Biochemist: What is the target?

Structural biologist: A Pleurocapsales response regulator containing a CheY-like receiver domain and an HD-GYP domain, though our sequence may cover just one domain.

Biochemist: The target reads: MDLNGFVDRFEASVEKTPLVLAVDGDEDNLLLVKYVVEQFNCTLLRATSSREALSLARENPPDLIVLEMVLPKLDGFELVRLLKNNGLTARIPLIAVTQLALPREREKILNVGCDAYLSKPYLFEDLEAILSRYLDRLPAMAVAAEAEERMCLLPE

The starting nanobody, numbered sequentially, reads: QVQLVESGGGVVQPGRSLRLSCAASGSLSGLNTIGWYRQAPGKQRELVASIIISTSSTNYADSVKGRFTISRDNSKNTMYLQMNSLKPEDTAVYYCYAKVLVPPSPNLFYLYDYWGQGTQVTVSS

Backbone model:
Amino acid sequence: MDLNGFVDRFEASVEKTPLVLAVDGDEDNLLLVKYVVEQFNCTLLRATSSREALSLARENPPDLIVLEMVLPKLDGFELVRLLKNNGLTARIPLIAVTQLALPREREKILNVGCDAYLSKPYLFEDLEAILSRYLDRLPAMAVAAEAEERMCLLPE
Amino acid sequence: QVQLVESGGGVVQPGRSLRLSCAASGSLSGLNTIGWYRQAPGKQRELVASIIISTSSTNYADSVKGRFTISRDNSKNTMYLQMNSLKPEDTAVYYCYAKVLVPPSPNLFYLYDYWGQGTQVTVSS
Repeated sequence: MDLNGFVDRFEASVEKTPLVLAVDGDEDNLLLVKYVVEQFNCTLLRATSSREALSLARENPPDLIVLEMVLPKLDGFELVRLLKNNGLTARIPLIAVTQLALPREREKILNVGCDAYLSKPYLFEDLEAILSRYLDRLPAMAVAAEAEERMCLLPE
Repeated sequence: QVQLVESGGGVVQPGRSLRLSCAASGSLSGLNTIGWYRQAPGKQRELVASIIISTSSTNYADSVKGRFTISRDNSKNTMYLQMNSLKPEDTAVYYCYAKVLVPPSPNLFYLYDYWGQGTQVTVSS
């Protein structure tokens, strides 16, 4: 039985720390995102404007972008267009986490190029589901439980 | 789960026409966008034509405007691509494509991409 294969899968899932960029003009909303992201052992970059978000994404391309569509100056729709039209950032998953809650608004958001949509107010479970889906990652508690289960299956 | 099955590909001479079909089945209640992509040998997959279901708005690549027409038969869950005035540069594998909106919770919606297996279109003398 190769125990190193088991440990390597664990370490591989943690060795590359996913980078999440959160874009929201409201610092309280960014704090909520930070709280959830920290449970997934991810690094968070924060931006309060579309211009800041573009700079950060181009200099250090994240694995996932979560963004509010209502942003000061240059709005989230233009930000999505710019990200999708640049080869460095075009493939990054874009998740709208936004106060725009009407079905027409959701339709516009998805059609501009967002891969998913979460309306505010949201449950932590919904944001956790986004992180699990787009980062192929489990919260720290679930990772520990999975490791314990796998150790129980190993021959002694 | 959505399944897409293309048909109607083949070998034709330049200037002729083909009609591709895409039959969709499975969980179609959230269908957001349907369309066609193509991939020529050694090239990246590119959009050919699409329909946004909610608005019926169509979009075409510049290279096919005026020659290709995308349409949908609402009663059969079938989409078509009418390809007229075919050129050798239209030679490619053509893929049916769909985006489906899935709401795992009241506030959360994902777009899932589904692809057919592809059908070969060859335009040559």

Where is the site?

Structural biologist: The nanobody's CDR3 pairs with the target's backbone between Asp115 and Ser119 and reaches the flanking helices, while CDR2 meets the target's Glu107 and Asn111. These structures and all effects on binding are computed predictions, not measurements. Each variant is compared with the template, the best design so far.

Biochemist: In CDR1, Asn32 grazes the target's Asn111; in CDR2, Thr55 grazes its Glu107. Is predicted binding diminished in the N32K/T55I variant?

Structural biologist: Yes, diminished. Lys32 forms a salt bridge with Glu107, but Ile55 has no stable contact and the binder's Ser54 loses its hydrogen bond to Glu107. The new charge pair apparently fails to compensate.

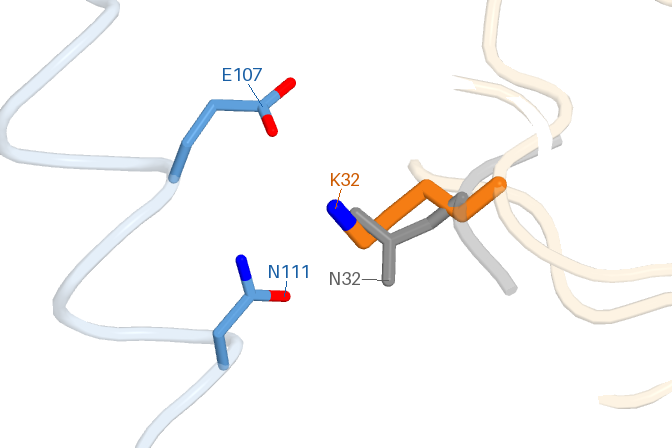
N32K near the target's Glu107 and Asn111, with the old side chain gray, the new one orange and target residues blue. The close-ups each come from a single predicted structure, whose polar contacts are dashed; the text goes by what most predictions agree on, which may be fewer bonds.

Biochemist: In CDR3, Leu108 rests against the target's Leu118, Asp126 and Ile130. Tyr110 lies against its Ala116, Arg133 and Tyr134, hydrogen-bonding to the Ala129 backbone. Is L108F/Y110K neutral?

Structural biologist: No, it's predicted to be severely detrimental. No reliable binding geometry emerges. Extra bulk and a charge may both disturb this largely nonpolar patch.

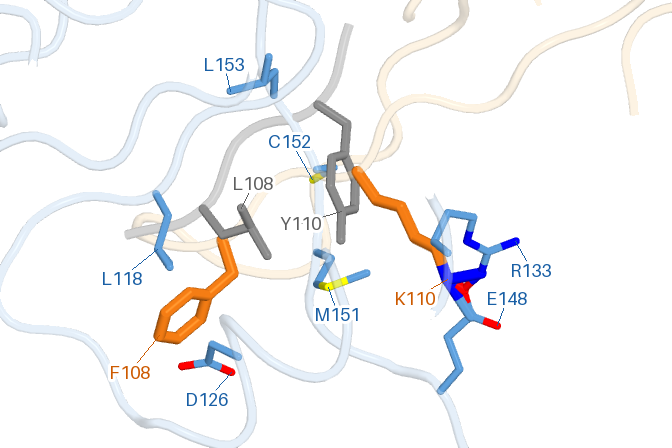
L108F/Y110K, with target residues including Leu118, Asp126 and Arg133.

Biochemist: CDR3's Ser105 hydrogen-bonds to the target's Asp126. Would S105N/Y110K, again replacing that tyrosine, be expected to raise or lower binding?

Structural biologist: Lower it sharply, most likely. The docking is again uncertain. Suspicion falls on the shared Lys110, which would bring positive charge near the target's Arg133.

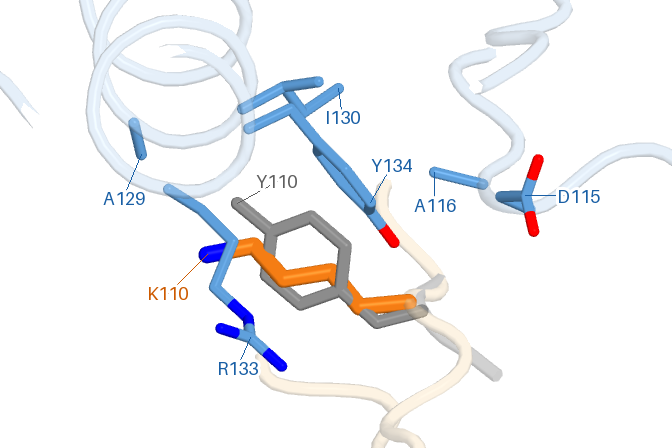
Y110K, with target residues including Ala116, Arg133 and Tyr134.

Biochemist: Leu108's neighbor Phe109 contacts the target's Arg106 and Tyr117, pairing backbones with the latter. Would L108Y/F109W be expected to bind less well?

Structural biologist: Yes, weaker binding is predicted. Trp109 spreads across more target surface, but Tyr108 misses Ile130 and the nanobody shifts. Despite a new salt bridge from its Lys99 to Asp115, it loses hydrogen bonds to Glu107, Asp126 and Pro121. The larger rings may displace the loop.

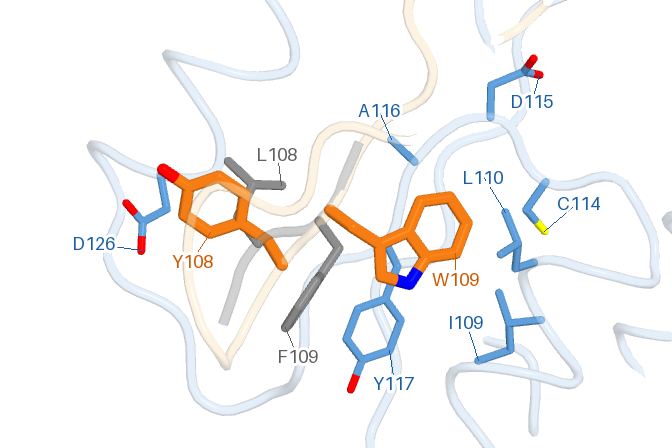
L108Y/F109W, with target residues including Leu110, Tyr117 and Asp126.

Biochemist: L108Y/Y110W changes the binder's contacts with Leu118 and Arg133. Is predicted binding diminished?

Structural biologist: Yes, diminished. The placement is too uncertain to assign contacts, though crowding by two larger residues is plausible.

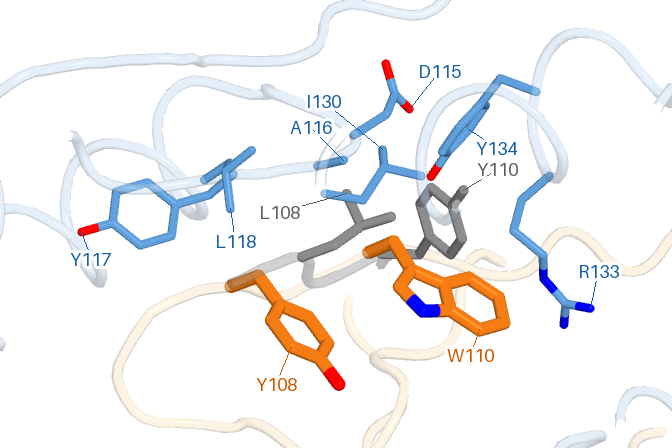
L108Y/Y110W, with target residues including Leu118, Ile130 and Arg133.

Biochemist: F109Y/Y112K alters the ring beside the target's Arg106 and a CDR3 tyrosine that leans on and hydrogen-bonds to its Arg133. Is that neutral?

Structural biologist: No, it's predicted to be beneficial, and becomes the template. Tyr109 keeps the phenylalanine's contacts, Lys112 only brushes Arg133, and the binder's Tyr110 leaves Tyr134. Framework Gln44 gains a hydrogen bond to the target's Arg91, but the contacts don't clearly explain the improvement.

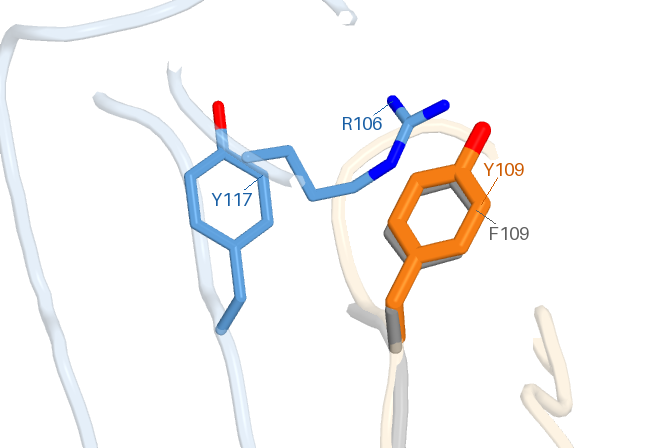
F109Y beside the target's Arg106 and Tyr117.

Biochemist: CDR3's Lys99 has no stable contact, while Tyr109 lies against the target's Arg106 and Tyr117. Would K99H/Y109N be expected to raise or lower binding?

Structural biologist: Lower it greatly, most likely. No dependable complex is predicted. Either substitution might unsettle the loop's shape.

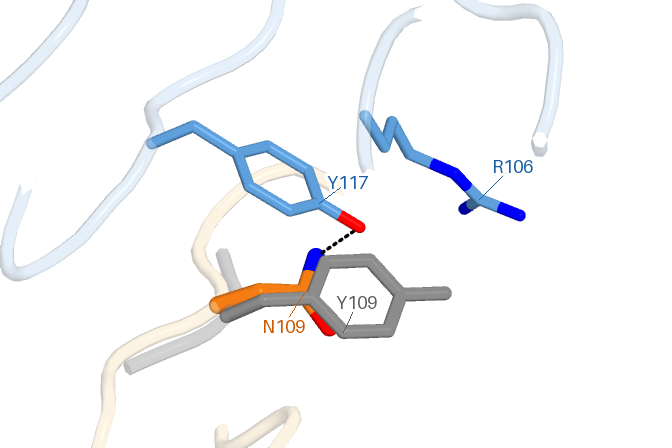
Y109N with the target's Arg106 and Tyr117.

Biochemist: Y109Q/Y110F replaces that same tyrosine and its neighbor, which now contacts the target's Ala116 and Arg133. Is it predicted to bind less well than the template?

Structural biologist: Yes, weaker binding is expected. Gln109 preserves the contacts and Phe110 adds Ile130 and Tyr134, but the binder's Ser105 and Asn107 lose their hydrogen bonds to Asp126 and Pro121. That loss may outweigh the added packing.

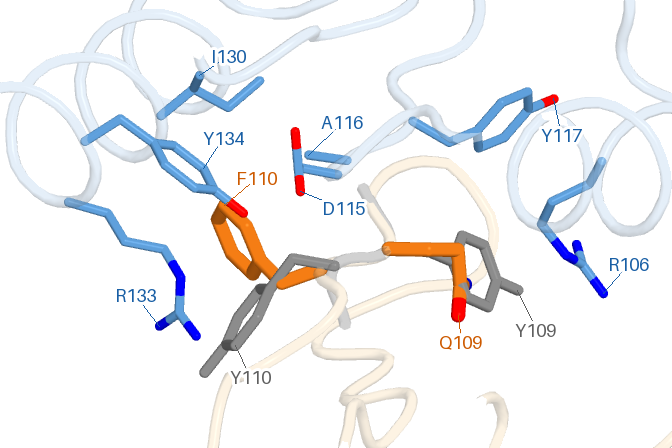
Y109Q/Y110F, with target residues including Arg106, Tyr117 and Arg133.

Biochemist: CDR3's Leu111 sits against the target's Leu110 and pairs backbones with Asp115. Is predicted binding diminished in Y109F/L111R, which also restores phenylalanine beside Arg106?

Structural biologist: Yes, diminished. Phe109 keeps the same contacts. Arg111 retains the pairing but trades packing against Leu110 for a hydrogen bond to its backbone and contact with Asp115. The bond from the binder's Gln44 to Arg91 also disappears. Losing the leucine-leucine contact may be costly.

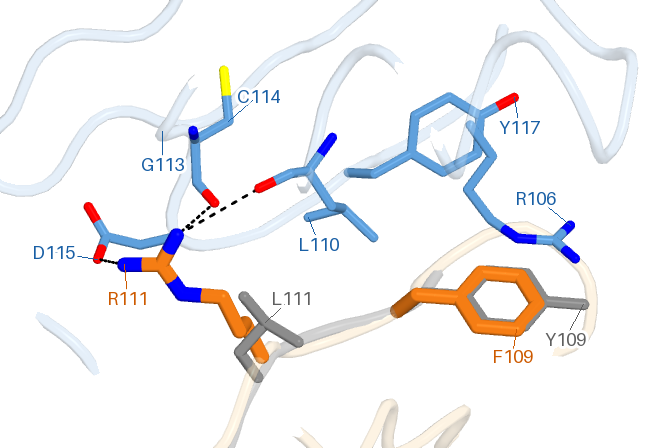
Y109F/L111R, with target residues including Leu110, Asp115 and Tyr117.

Biochemist: Is Y110Q/L111R neutral? It replaces the side chains facing the target's Arg133 and Leu110.

Structural biologist: No, it's predicted to be highly detrimental, leaving no trustworthy arrangement. Making both positions polar probably strips away too much hydrophobic packing.

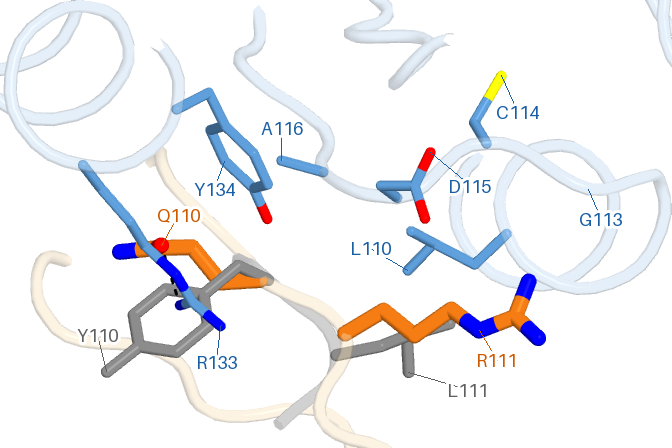
Y110Q/L111R, with target residues including Leu110, Ala116 and Arg133.

Biochemist: S105R/Y109I changes the binder's partners for Asp126 and Tyr117. Would it be expected to raise or lower binding?

Structural biologist: Lower it markedly, most likely. The nanobody's position becomes doubtful. Arginine complements Asp126 in charge but may be too long here, and isoleucine's part can't be separated.

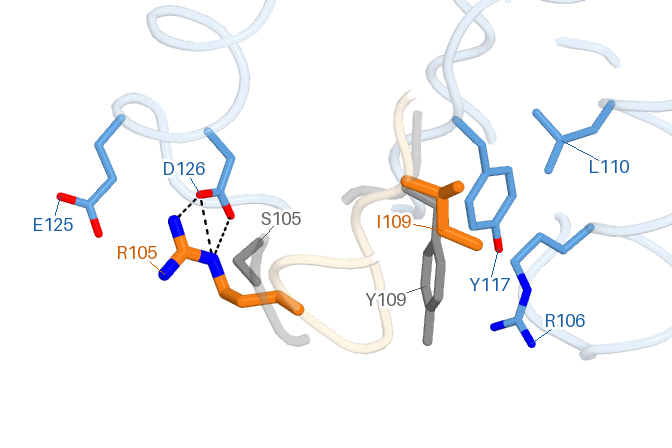
S105R/Y109I, with target residues including Arg106, Tyr117 and Asp126.

Biochemist: S105D/Y110N replaces the serine bonded to the target's Asp126 and the ring against its Arg133. Would weaker binding be expected?

Structural biologist: Yes, far weaker binding is predicted, with no convincing modelled complex. Asp105 could repel Asp126, and asparagine lacks the ring's broad surface.

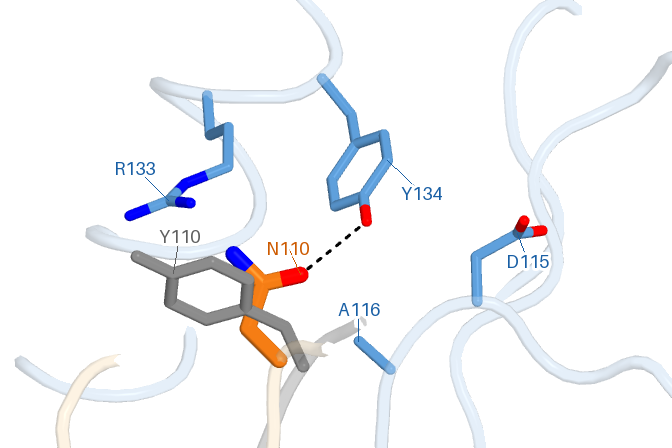
Y110N, with target residues including Ala116, Arg133 and Tyr134.

Biochemist: CDR3's Asn107 pairs backbones with the target's Ser119 and hydrogen-bonds to the Pro121 backbone. Tyr109 still meets Arg106 and Tyr117. Is predicted binding diminished in N107A/Y109G?

Structural biologist: No, it is enhanced, and this becomes the template. Both backbone pairings survive, although the side-chain contacts go, as does the bond from the binder's Ser54 to Glu107. The binder's Leu101 now reaches Tyr117, and its Pro106 backbone hydrogen-bonds to Arg106. Removing the ring may let the loop settle closer.

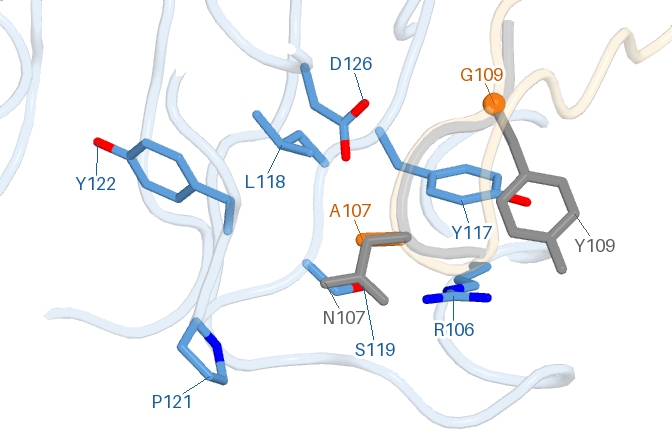
N107A/Y109G, with target residues including Arg106, Tyr117, Ser119 and Pro121.

Biochemist: Ile34 in CDR1 has no stable contact, and Ala107 only pairs backbones with the target's Ser119. Is I34M/A107N neutral?

Structural biologist: No, it's predicted to be beneficial, and is carried forward. Asn107 regains the Pro121 hydrogen bond and nestles against Ser119, a plausible explanation. Met34 makes no lasting contact, but could help indirectly.

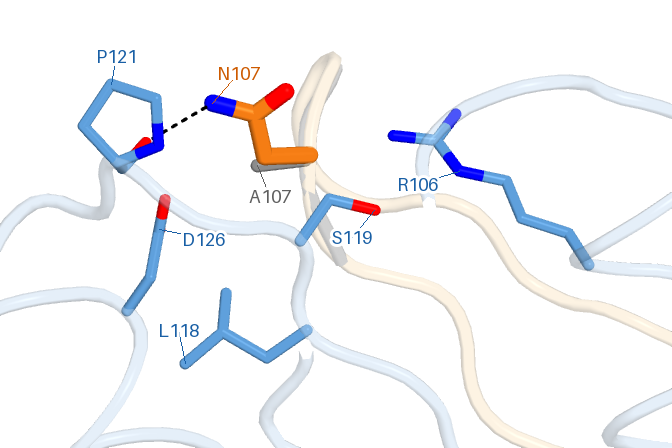
A107N, with target residues including Ser119 and Pro121.

Biochemist: CDR2's Ile52 rests on the target's Asn111, while CDR3's Asp113 has no stable contact. Would I52L/D113V be expected to raise or lower binding?

Structural biologist: Neither; it would likely leave binding about the same, so the template stays. The similarly greasy Leu52 keeps the contact and Val113 finds none. A new hydrogen bond from the binder's Arg45 backbone to Arg91 brings no evident advantage.

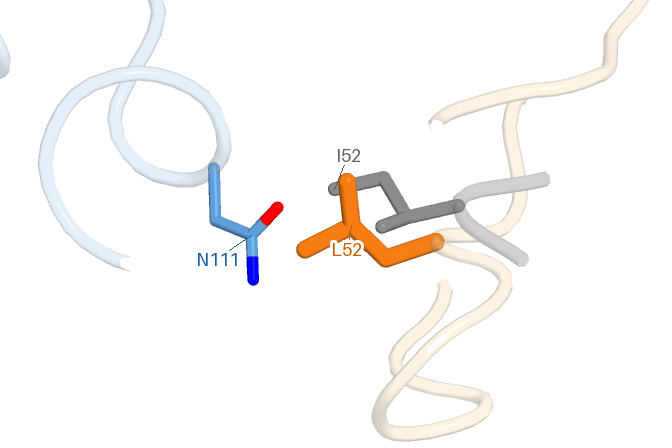
I52L beside the target's Asn111.

Biochemist: Which design is best overall?

Structural biologist: The one carrying I34M/Y109G/Y112K, with a confidently modelled interface and far better predicted binding than the start. It reads: QVQLVESGGGVVQPGRSLRLSCAASGSLSGLNTMGWYRQAPGKQRELVASIIISTSSTNYADSVKGRFTISRDNSKNTMYLQMNSLKPEDTAVYYCYAKVLVPPSPNLGYLKDYWGQGTQVTVSS

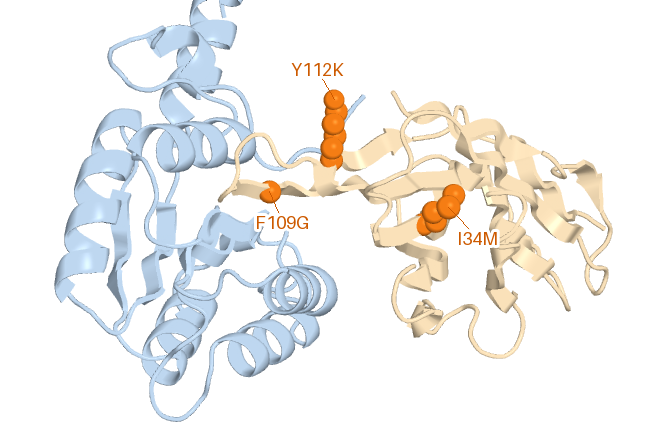
The final complex, with the target pale blue, the binder pale orange and side chains differing from the start as orange spheres.

Biochemist: What does this target want from a binder?

Structural biologist: The predictions favor a CDR3 whose backbone at 107, 109 and 111 pairs with the target's Ser119, Tyr117 and Asp115. Position 109 needs no side chain: glycine serves in the best design.

They favor moderately sized hydrophobic residues, with the binder's Leu108 against Leu118 and Ile130, and its Leu101 and Leu111 against Leu110, plus Tyr110 across Ala116, Ile130 and Arg133. Small polar side chains complete the fit: Ser105 bonds to the target's Asp126, Asn107 to its Pro121 backbone, and Asn32 and Ser54 to its Asn111, beside an aliphatic residue at binder position 52.

They disfavor rings at 108, replacing Ser105 or Tyr110, and arginine at 111. Because every substitution comes paired with another, those individual preferences remain inferences.